A glutamate on a helix near the C-terminus marks the binding site on this target, a Rho termination factor-like protein from Phyllobacteriaceae (possibly a single domain of it). Two light-chain loops of the starting antibody Fv gather around this residue, while the heavy chain covers a neighbouring hydrophobic patch flanked by aspartates. All structures and outcomes here are computed predictions of the interface, and none is measured.

Target: MKVTNISKALQGVNGKSGRVFIRPGDTKEVEFDDVGLNQAKRLTKLLSIEKGDAGAAPEGGGVKTAAEVLAMADNSDIPFMSFKSAASKLLGERTPAKKDEIVTALMELATNP

Starting design: VH: QVQLQQSGPELVRPGVSVKISCKGSGYTSRYSLIHWVKQSHAKSLEWIGVFNMYNDKINYNQKFKGRATMTVDKSSSTAYMELARLTSEDSAIYYCARFDVDTERAEAYWYWGQGTSVTVSS VL: DIVLTQSPASLAVSLGQRATISCRASESVILFGISRMNWFQQKPGQPPKLLISAASNLESGVPARFIGSGSGTDFSLNIHPVEEDDTAMYFCQQNTHFTMTFGGGTKLEIK

Backbone model:
């Protein structure tokens, strides 16, 4: 993926091969695992992330931030299973079964955006 | 936007209690955490505990369990921390720190109160 | 409880040079794949100000000369070049399981 630092400060992301630092205004190609990508996507005000090649599968359902998933919990039009599915992409195998526990875990995750 | 205003300085004698308030203004989120933190004079910060506004659960630092009591009046957006059986070791600045998730903007924010000075004098 | 050991307790650095502050956690602070180590700056008479979250993520408005690094248990804050405005106390802080623990603090002075 191509990661552009749109902030005025040095930014770092966690790639598969280690941490990558990106100067203000620079773009680097970074290979992520799921964890590193989720971390980088939480910095949407500081980073712009684009696909370097045809990796189209996750783009339509891209990984949301903890705050974005919490907003789904407030939306009565969104089924619980859709909310839980989005939450599990962030929380992984430790995703709780109950809504209130999922919300609490997402609140904890959000404290380190 | 949230602003935190803490109650004013306290000068108290040993053995009494003090109750510190932390009032939020502006909008409030149901997805909020309220932390209390002690800072002794020119020293490290000690965590007292957290109140989870979503589920009303409270976690205390073991060092303060049984002496610290944290409550929230949701109608006035005011958090309280009461510390009992004060000694000179409790003379410090006490901070509230609030974490909010704004679900309309899909953003999260930390806010800190200005601090409340407590002086325990014999 | 996770204990954070911060060093040095006091540091005097010449203007324009590098300041390095270290923080070691008694156990890993990784949760949800994130090293949940934060760095705070505190100037006299002010509340702590968050500089860096998640080991290395610079908070809005914080200069690029503040560089956080590390993972798991070993972390550092580097300030380069050091400026006069950097005279302050610096704290590492972890927040796992809705708790907070702070390092003992480092007083940075410009000599």
């Amino acid at each position: 993926m191509k990661v552009t630092n749109i902030s005025k400060a040095l930014q770092g992301v966690n790639g598969k091969s280690g941490r990558v630092f990106i100067r203000p205004g620079d773009t680097k190609e970074v290979e992520f695992d799921d964890v590193g990508l989720n971390q980088a996507k939480r910095l949407t005000k500081l980073l712009s992330i684009e696909k370097g090649d045809a990796g189209a599968a996750p783009e339509g359902g891209g990984v949301k931030t903890a705050a974005e998933v919490l907003a789904m919990a407030d939306n009565s039009d969104i089924p619980f299973m859709s909310f839980k599915s989005a939450a599990s992409k962030l929380l992984g195998e430790r995703t709780p079964a109950k809504k209130d526990e999922i919300v609490t875990a997402l609140m904890e995750l959000a404290t380190n955006p | 936007q949230v602003q935190l205003q803490q109650s004013g300085p306290e000068l108290v004698r040993p053995g009494v209690s003090v109750k510190i308030s932390c009032k939020g203004s502006g909008y409030t989120s149901r997805y909020s955490l309220i932390h209390w933190v002690k800072q002794s004079h020119a020293k490290s910060l000690e965590w007292i505990g957290v109140f989870n506004m979503y589920n009303d659960k409270i976690n205390y630092n073991q060092k303060f369990k049984g002496r610290a009591t944290m409550t929230v009046d949701k109608s006035s957006s005011t958090a309280y921390m009461e510390l009992a059986r004060l000694t000179s070791e409790d003379s410090a600045i006490y901070y509230c720190a609030r974490f909010d998730v704004d679900t309309e903007r899909a953003e999260a924010y930390w806010y800190w109160g200005q601090g409340t000075s407590v002086t325990v004098s014999s | 409880d996770i204990v954070l050991t911060q060093s040095p307790a006091s540091l005097a650095v010449s203007l324009g040079q590098r300041a390095t502050i270290s923080c070691r956690a008694s156990e890993s602070v990784i949760l949800f794949g994130i090293s949940r180590m934060n760095w705070f700056q505190q100037k006299p008479g002010q509340p702590p100000k968050l500089l860096i979250s998640a080991a290395s993520n610079l908070e809005s408005g914080v200069p690029a000369r503040f560089i956080g690094s590390g993972s798991g248990t070993d972390f550092s804050l580097n300030i380069h070049p050091v400026e006069e405005d950097d005279t302050a106390m610096y704290f590492c802080q972890q927040n796992t399981h809705f708790t907070m623990t702070f390092g003992g603090g480092t007083k940075l002075e410009i000599k």

Numbering is sequential along each chain. Antibody residues are marked heavy-chain or light-chain, and unmarked residues belong to the target. Each variant is built on and compared with the running best, initially the starting design.

The first variant combines light-chain I34->K, in CDR-L1, with light-chain H97->F, in CDR-L3. The isoleucine only grazes L109 and N112, and the histidine's backbone hydrogen-bonds to E108. The pair is predicted to be harmless but no improvement, and is dropped. The lysine hydrogen-bonds to the P113 backbone, and the phenylalanine meets R94 while keeping the backbone bond, yet these additions bring no net benefit.

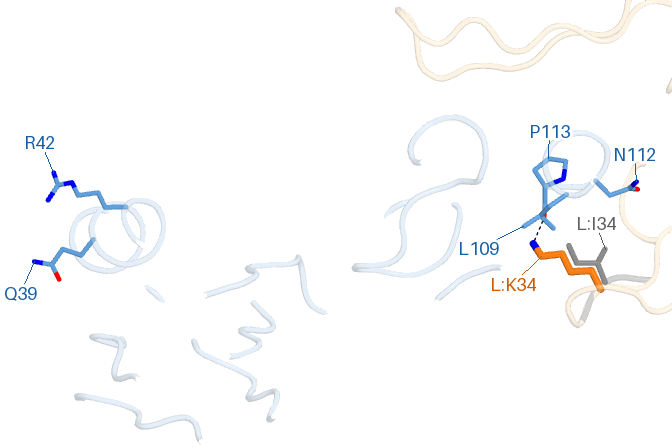
Light-chain I34->K near L109, N112 and P113, with the old side chain gray, the new one orange and target residues blue. Here and below, any dashes link polar atoms that lie close in one sampled model; the text follows the consensus of the predictions, so the two can differ.

Heavy-chain Y31->L (CDR-H1) comes with heavy-chain F99->Y (CDR-H3). The tyrosine lies against L70, D74, V103 and M107 and hydrogen-bonds to D74, while the phenylalanine covers A110 and T111. This variant is expected to be a much weaker binder and is discarded. It has no reliably modelled pose, so contacts cannot explain the loss or assign it to either mutation.

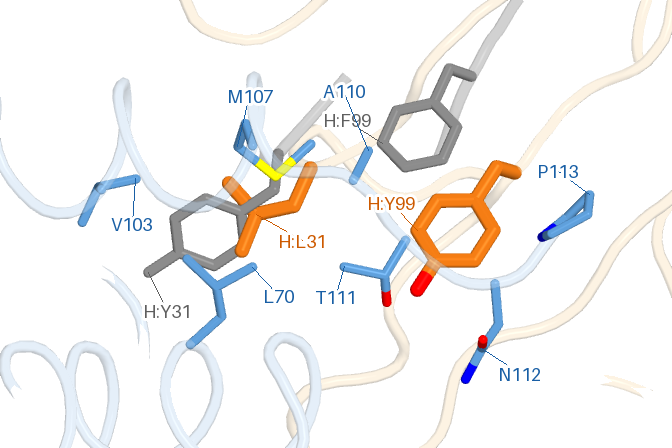
Heavy-chain Y31->L and F99->Y with L70, V103, M107, A110 and T111.

Light-chain L31->E (CDR-L1) and T96->I (CDR-L3) both sit by E108, which the leucine rests against and the threonine just brushes. Together they are expected to enhance affinity, and the variant becomes the running best. The isoleucine remains marginal, and the new glutamate puts like charge near E108, normally a liability. Light-chain R36 gains a salt bridge to E108, which may contribute, but the direct contacts do not explain the gain.

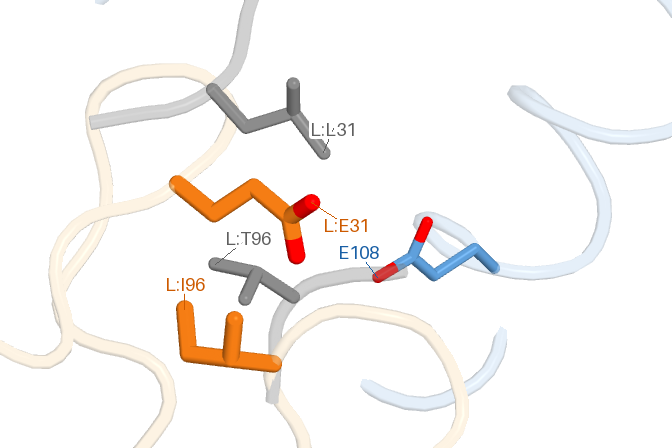
Light-chain L31->E and T96->I beside E108.

Light-chain H97->G removes the side chain from a residue that bonds to E108 through its backbone. Predicted affinity is unchanged, and the histidine stays. Glycine keeps the bond, although neighbouring light-chain F98 loses its own backbone bond to E108. The histidine ring seems to add little.

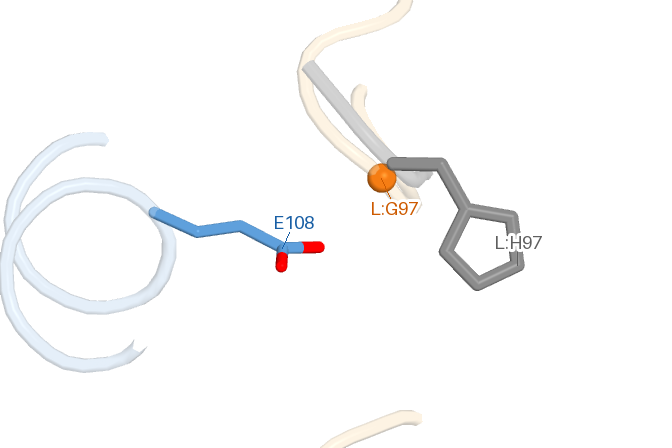
Light-chain H97->G beside E108.

Heavy-chain S32->W replaces a CDR-H1 serine that skims M107, and light-chain G33->M replaces a CDR-L1 glycine with no persistent contact. The combination is predicted to be very harmful and is set aside. The tryptophan still only skims M107. The methionine makes a backbone bond with L10 and touches P24, and other light-chain residues reach L10 and Q11. These lie outside the original site, suggesting that the added bulk changes how the Fv sits.

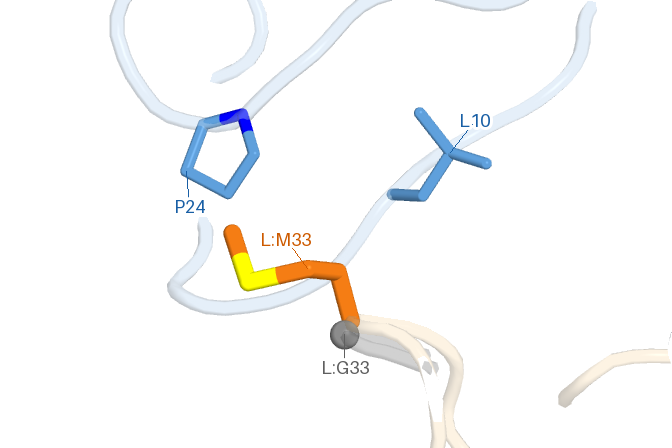
Light-chain G33->M with L10 and P24, the old binder overlaid on the new pose.

Light-chain N95->G, in CDR-L3, changes an asparagine that hydrogen-bonds to T111 and N112. The mutation is expected to reduce affinity and is not kept. Glycine makes neither bond, the pose shifts, and light-chain R36 loses its E108 salt bridge and its bond to N112. The amide probably helps position the light chain at the end of the helix.

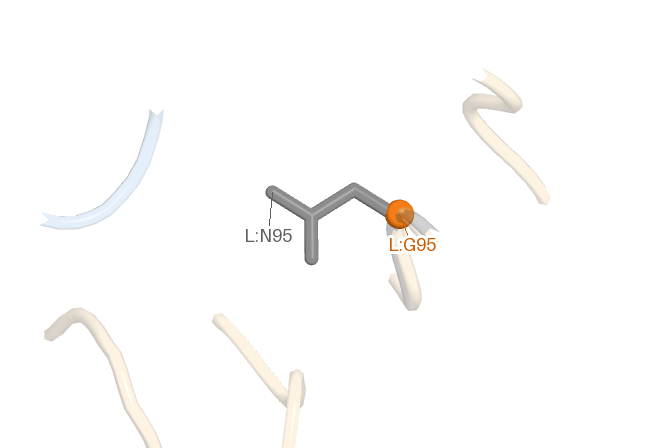
Light-chain N95->G, the old binder overlaid on the new pose.

Light-chain F32->R and G33->D put charges into CDR-L1, where the phenylalanine contacts L91, E108 and L109 and the glycine has no steady partner. The result is expected to be a weaker binder, so the running best stands. Arginine touches L91 and bonds to its backbone but gives up the other contacts, aspartate finds no partner, and the light-chain R36 salt bridge disappears. Poorer coverage of the leucines is one plausible cause.

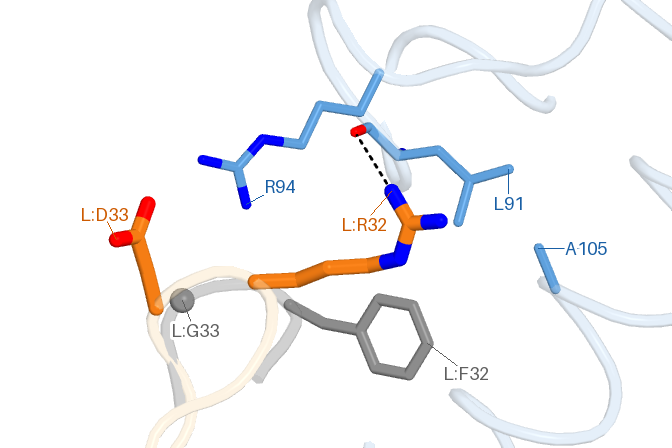
Light-chain F32->R and G33->D near L91, R94 and A105, the old binder overlaid on the new pose.

Heavy-chain Y54->K alters a CDR-H2 tyrosine that hydrogen-bonds to D100 and lies across D100, V103 and M107. It is expected to reduce affinity sharply and is dropped. Lysine retains only V103 and forms no salt bridge with D100. The pose shifts, and contacts with E108 and T111 are lost elsewhere. A flexible, charged side chain apparently cannot replace a ring that both covers hydrophobic surface and places a hydroxyl.

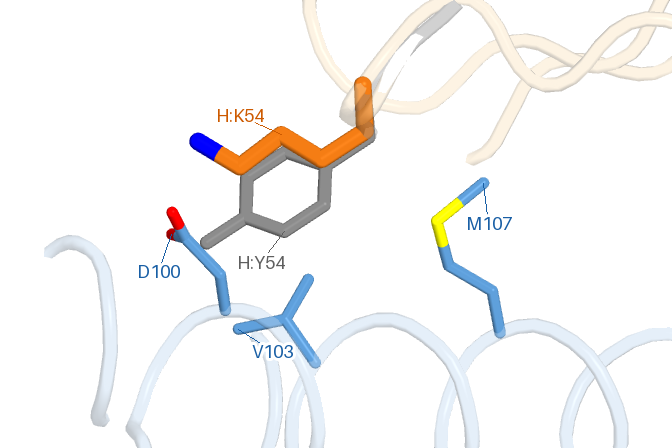
Heavy-chain Y54->K with D100, V103 and M107, the old binder overlaid on the new pose.

Light-chain R36->F replaces the CDR-L1 arginine that contacts E108 and N112, with a salt bridge to the former and hydrogen bonds to both. The mutation is predicted to be helpful and joins the running best. The ring spreads over E108, L109 and N112, and light-chain F32 gains A105. Broad nonpolar packing seems to outweigh the lost polar bonds, which also include those from heavy-chain R30 and T103 to D74.

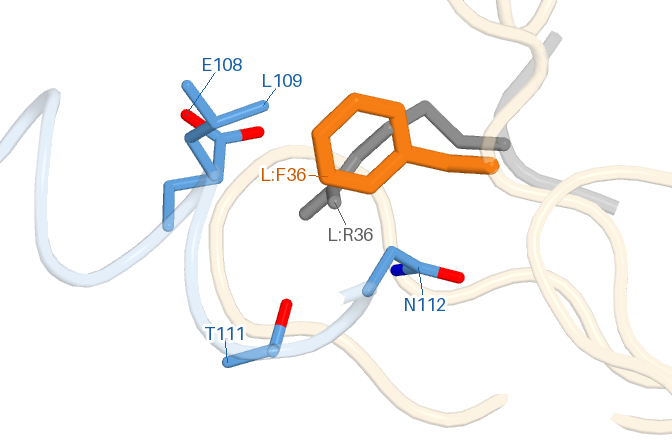
Light-chain R36->F with E108, L109, T111 and N112, the old binder overlaid on the new pose.

Light-chain F36->V puts a small branched side chain in place of that ring over E108, L109 and N112. This variant is expected to be a far weaker binder, and phenylalanine stays. Valine reaches only N112. The bonds to D74 return, but light-chain N95 loses its bond to N112, and heavy-chain W110 its bond to the T111 backbone. The position evidently needs reach as well as hydrophobicity.

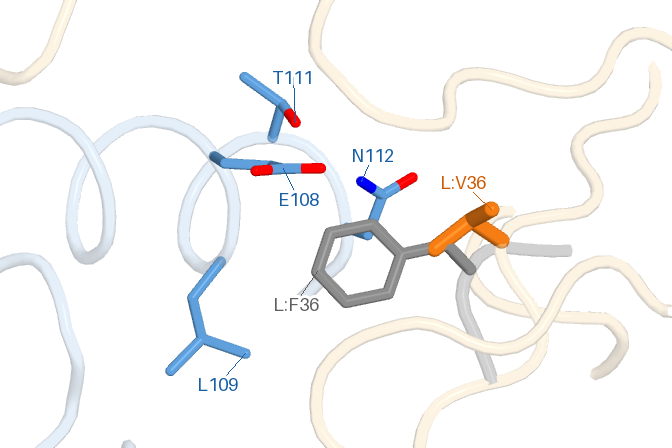
Light-chain F36->V with E108, L109, T111 and N112.

Light-chain E31->F replaces the glutamate lying close to the like-charged E108. It is predicted to be harmless, without a gain, and is not adopted. The new ring touches A105, E108 and L109, but light-chain F32 loses A105 and L109 and meets R94 instead. The two rings may simply be trading the same surface.

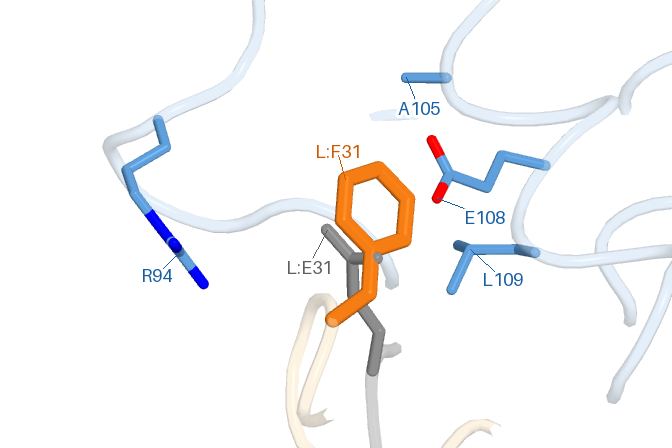
Light-chain E31->F with R94, A105, E108 and L109.

Heavy-chain Y31->M is paired with light-chain S53->T, in the framework. The tyrosine covers L70, V103 and M107 and bonds to D74, while the serine grazes N112. Predicted affinity holds level, and neither mutation is kept. Methionine preserves the hydrophobic contacts, heavy-chain T103 picks up a bond to D74, and the light-chain threonine stays peripheral. Covering the patch may matter more here than the tyrosine's hydroxyl.

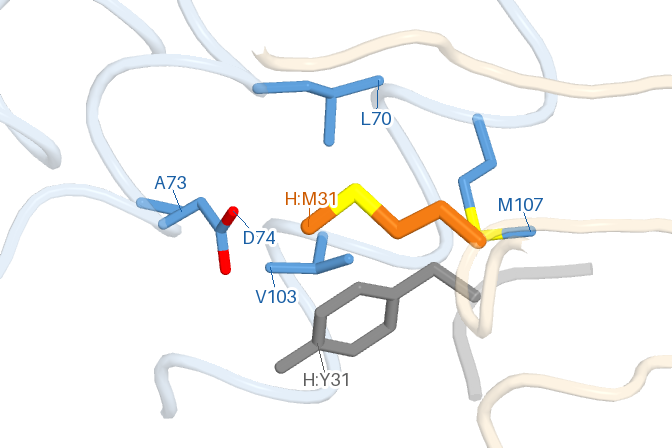
Heavy-chain Y31->M with L70, D74, V103 and M107.

Light-chain F32->Y and I34->K change two CDR-L1 residues, the first touching L91, A105, E108 and L109, the second Q39 and L109. The variant is expected to be a stronger binder and becomes the running best. Tyrosine keeps L91 and L109, lysine lies along L109 and P113, and heavy-chain R30 and T103 regain their bonds to D74. The pair may let both chains seat well at once, though neither mutation can be credited alone.

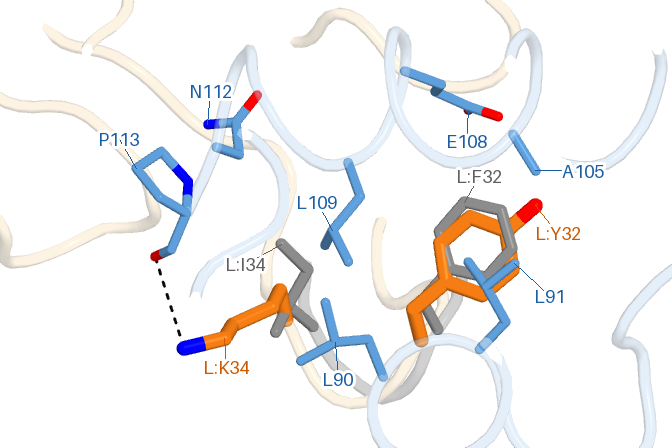
Light-chain F32->Y and I34->K with L91, A105, E108, L109 and P113.

Heavy-chain I34->T, at a CDR-H1 position with no lasting contact, accompanies light-chain E31->F. That glutamate now forms a salt bridge with R94 while remaining near E108. The pair is predicted to be neutral and is left out. The threonine stays clear of the target. The phenylalanine covers A105, E108 and L109, while light-chain Y32 exchanges L109 for R94, again suggesting redistributed contacts.

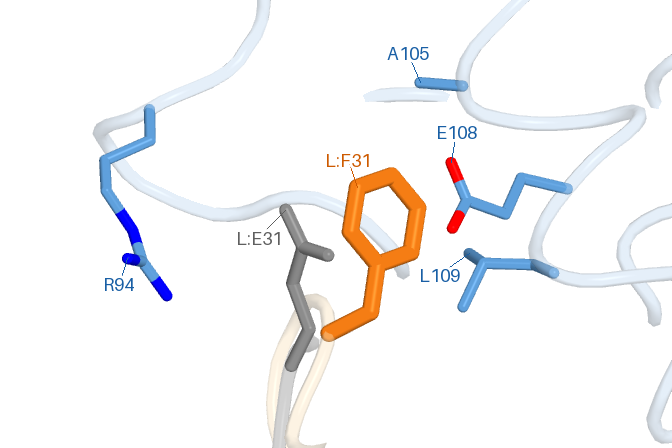
Light-chain E31->F with R94, A105, E108 and L109.

Light-chain H97->G returns on this background, where the histidine still bonds to E108 through its backbone. It is predicted to be harmless but no better, and is not carried forward. The bond survives, consistent with a role that needs no particular side chain.

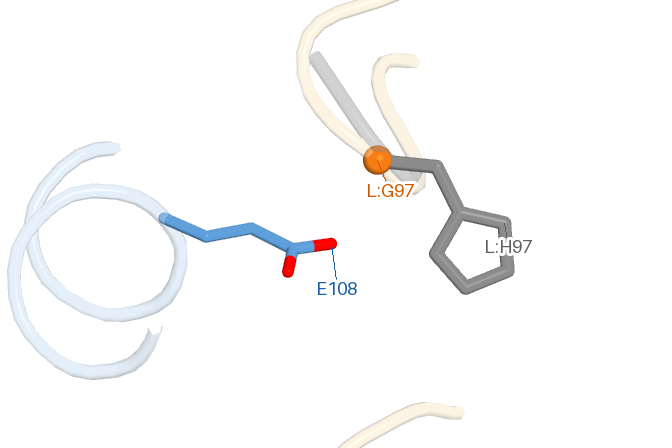
Light-chain H97->G beside E108, the old binder overlaid on the new pose.

The overall best carries light-chain L31->E, F32->Y, I34->K, R36->F and T96->I, with an unchanged heavy chain. It has a confidently modelled interface and is expected to be a much stronger binder than the starting design.

Final design: VH: QVQLQQSGPELVRPGVSVKISCKGSGYTSRYSLIHWVKQSHAKSLEWIGVFNMYNDKINYNQKFKGRATMTVDKSSSTAYMELARLTSEDSAIYYCARFDVDTERAEAYWYWGQGTSVTVSS VL: DIVLTQSPASLAVSLGQRATISCRASESVIEYGKSFMNWFQQKPGQPPKLLISAASNLESGVPARFIGSGSGTDFSLNIHPVEEDDTAMYFCQQNIHFTMTFGGGTKLEIK

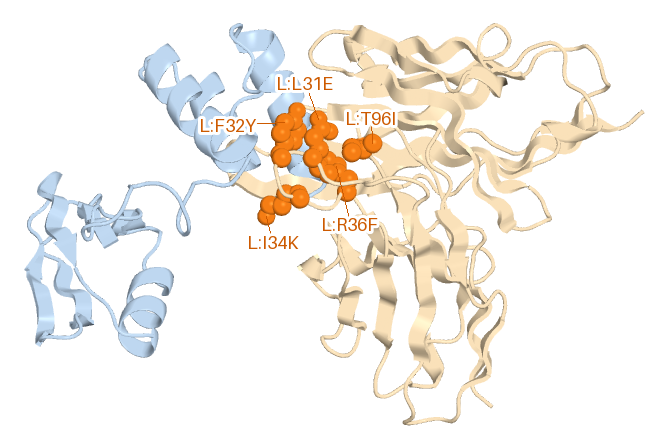
The final complex, with the target pale blue, the binder pale orange and side chains that differ from the start as orange spheres.

Against this target, the predictions favor broad packing held in place by hydrogen bonds. On the light-chain side, that means a large aromatic at position 36 over E108, L109 and N112, an aromatic at 32 against L91 and L109, and asparagine at 95 for T111 and N112. Light-chain 97 contributes mainly its backbone, and light-chain 31 accepts glutamate or phenylalanine. On the heavy-chain side, they favor tyrosine at 54 for D100, V103 and M107, and tyrosine or methionine at 31 over L70, V103 and M107.

They disfavor valine at light-chain 36, glycine at light-chain 95 and lysine at heavy-chain 54. Also best avoided, though tested only as pairs, are heavy-chain Y31->L with F99->Y, added bulk at heavy-chain 32 with light-chain 33, and charges at light-chain 32 and 33. Despite the site's acidic residues, rings are predicted to serve better than positive charges at both light-chain 36 and heavy-chain 54.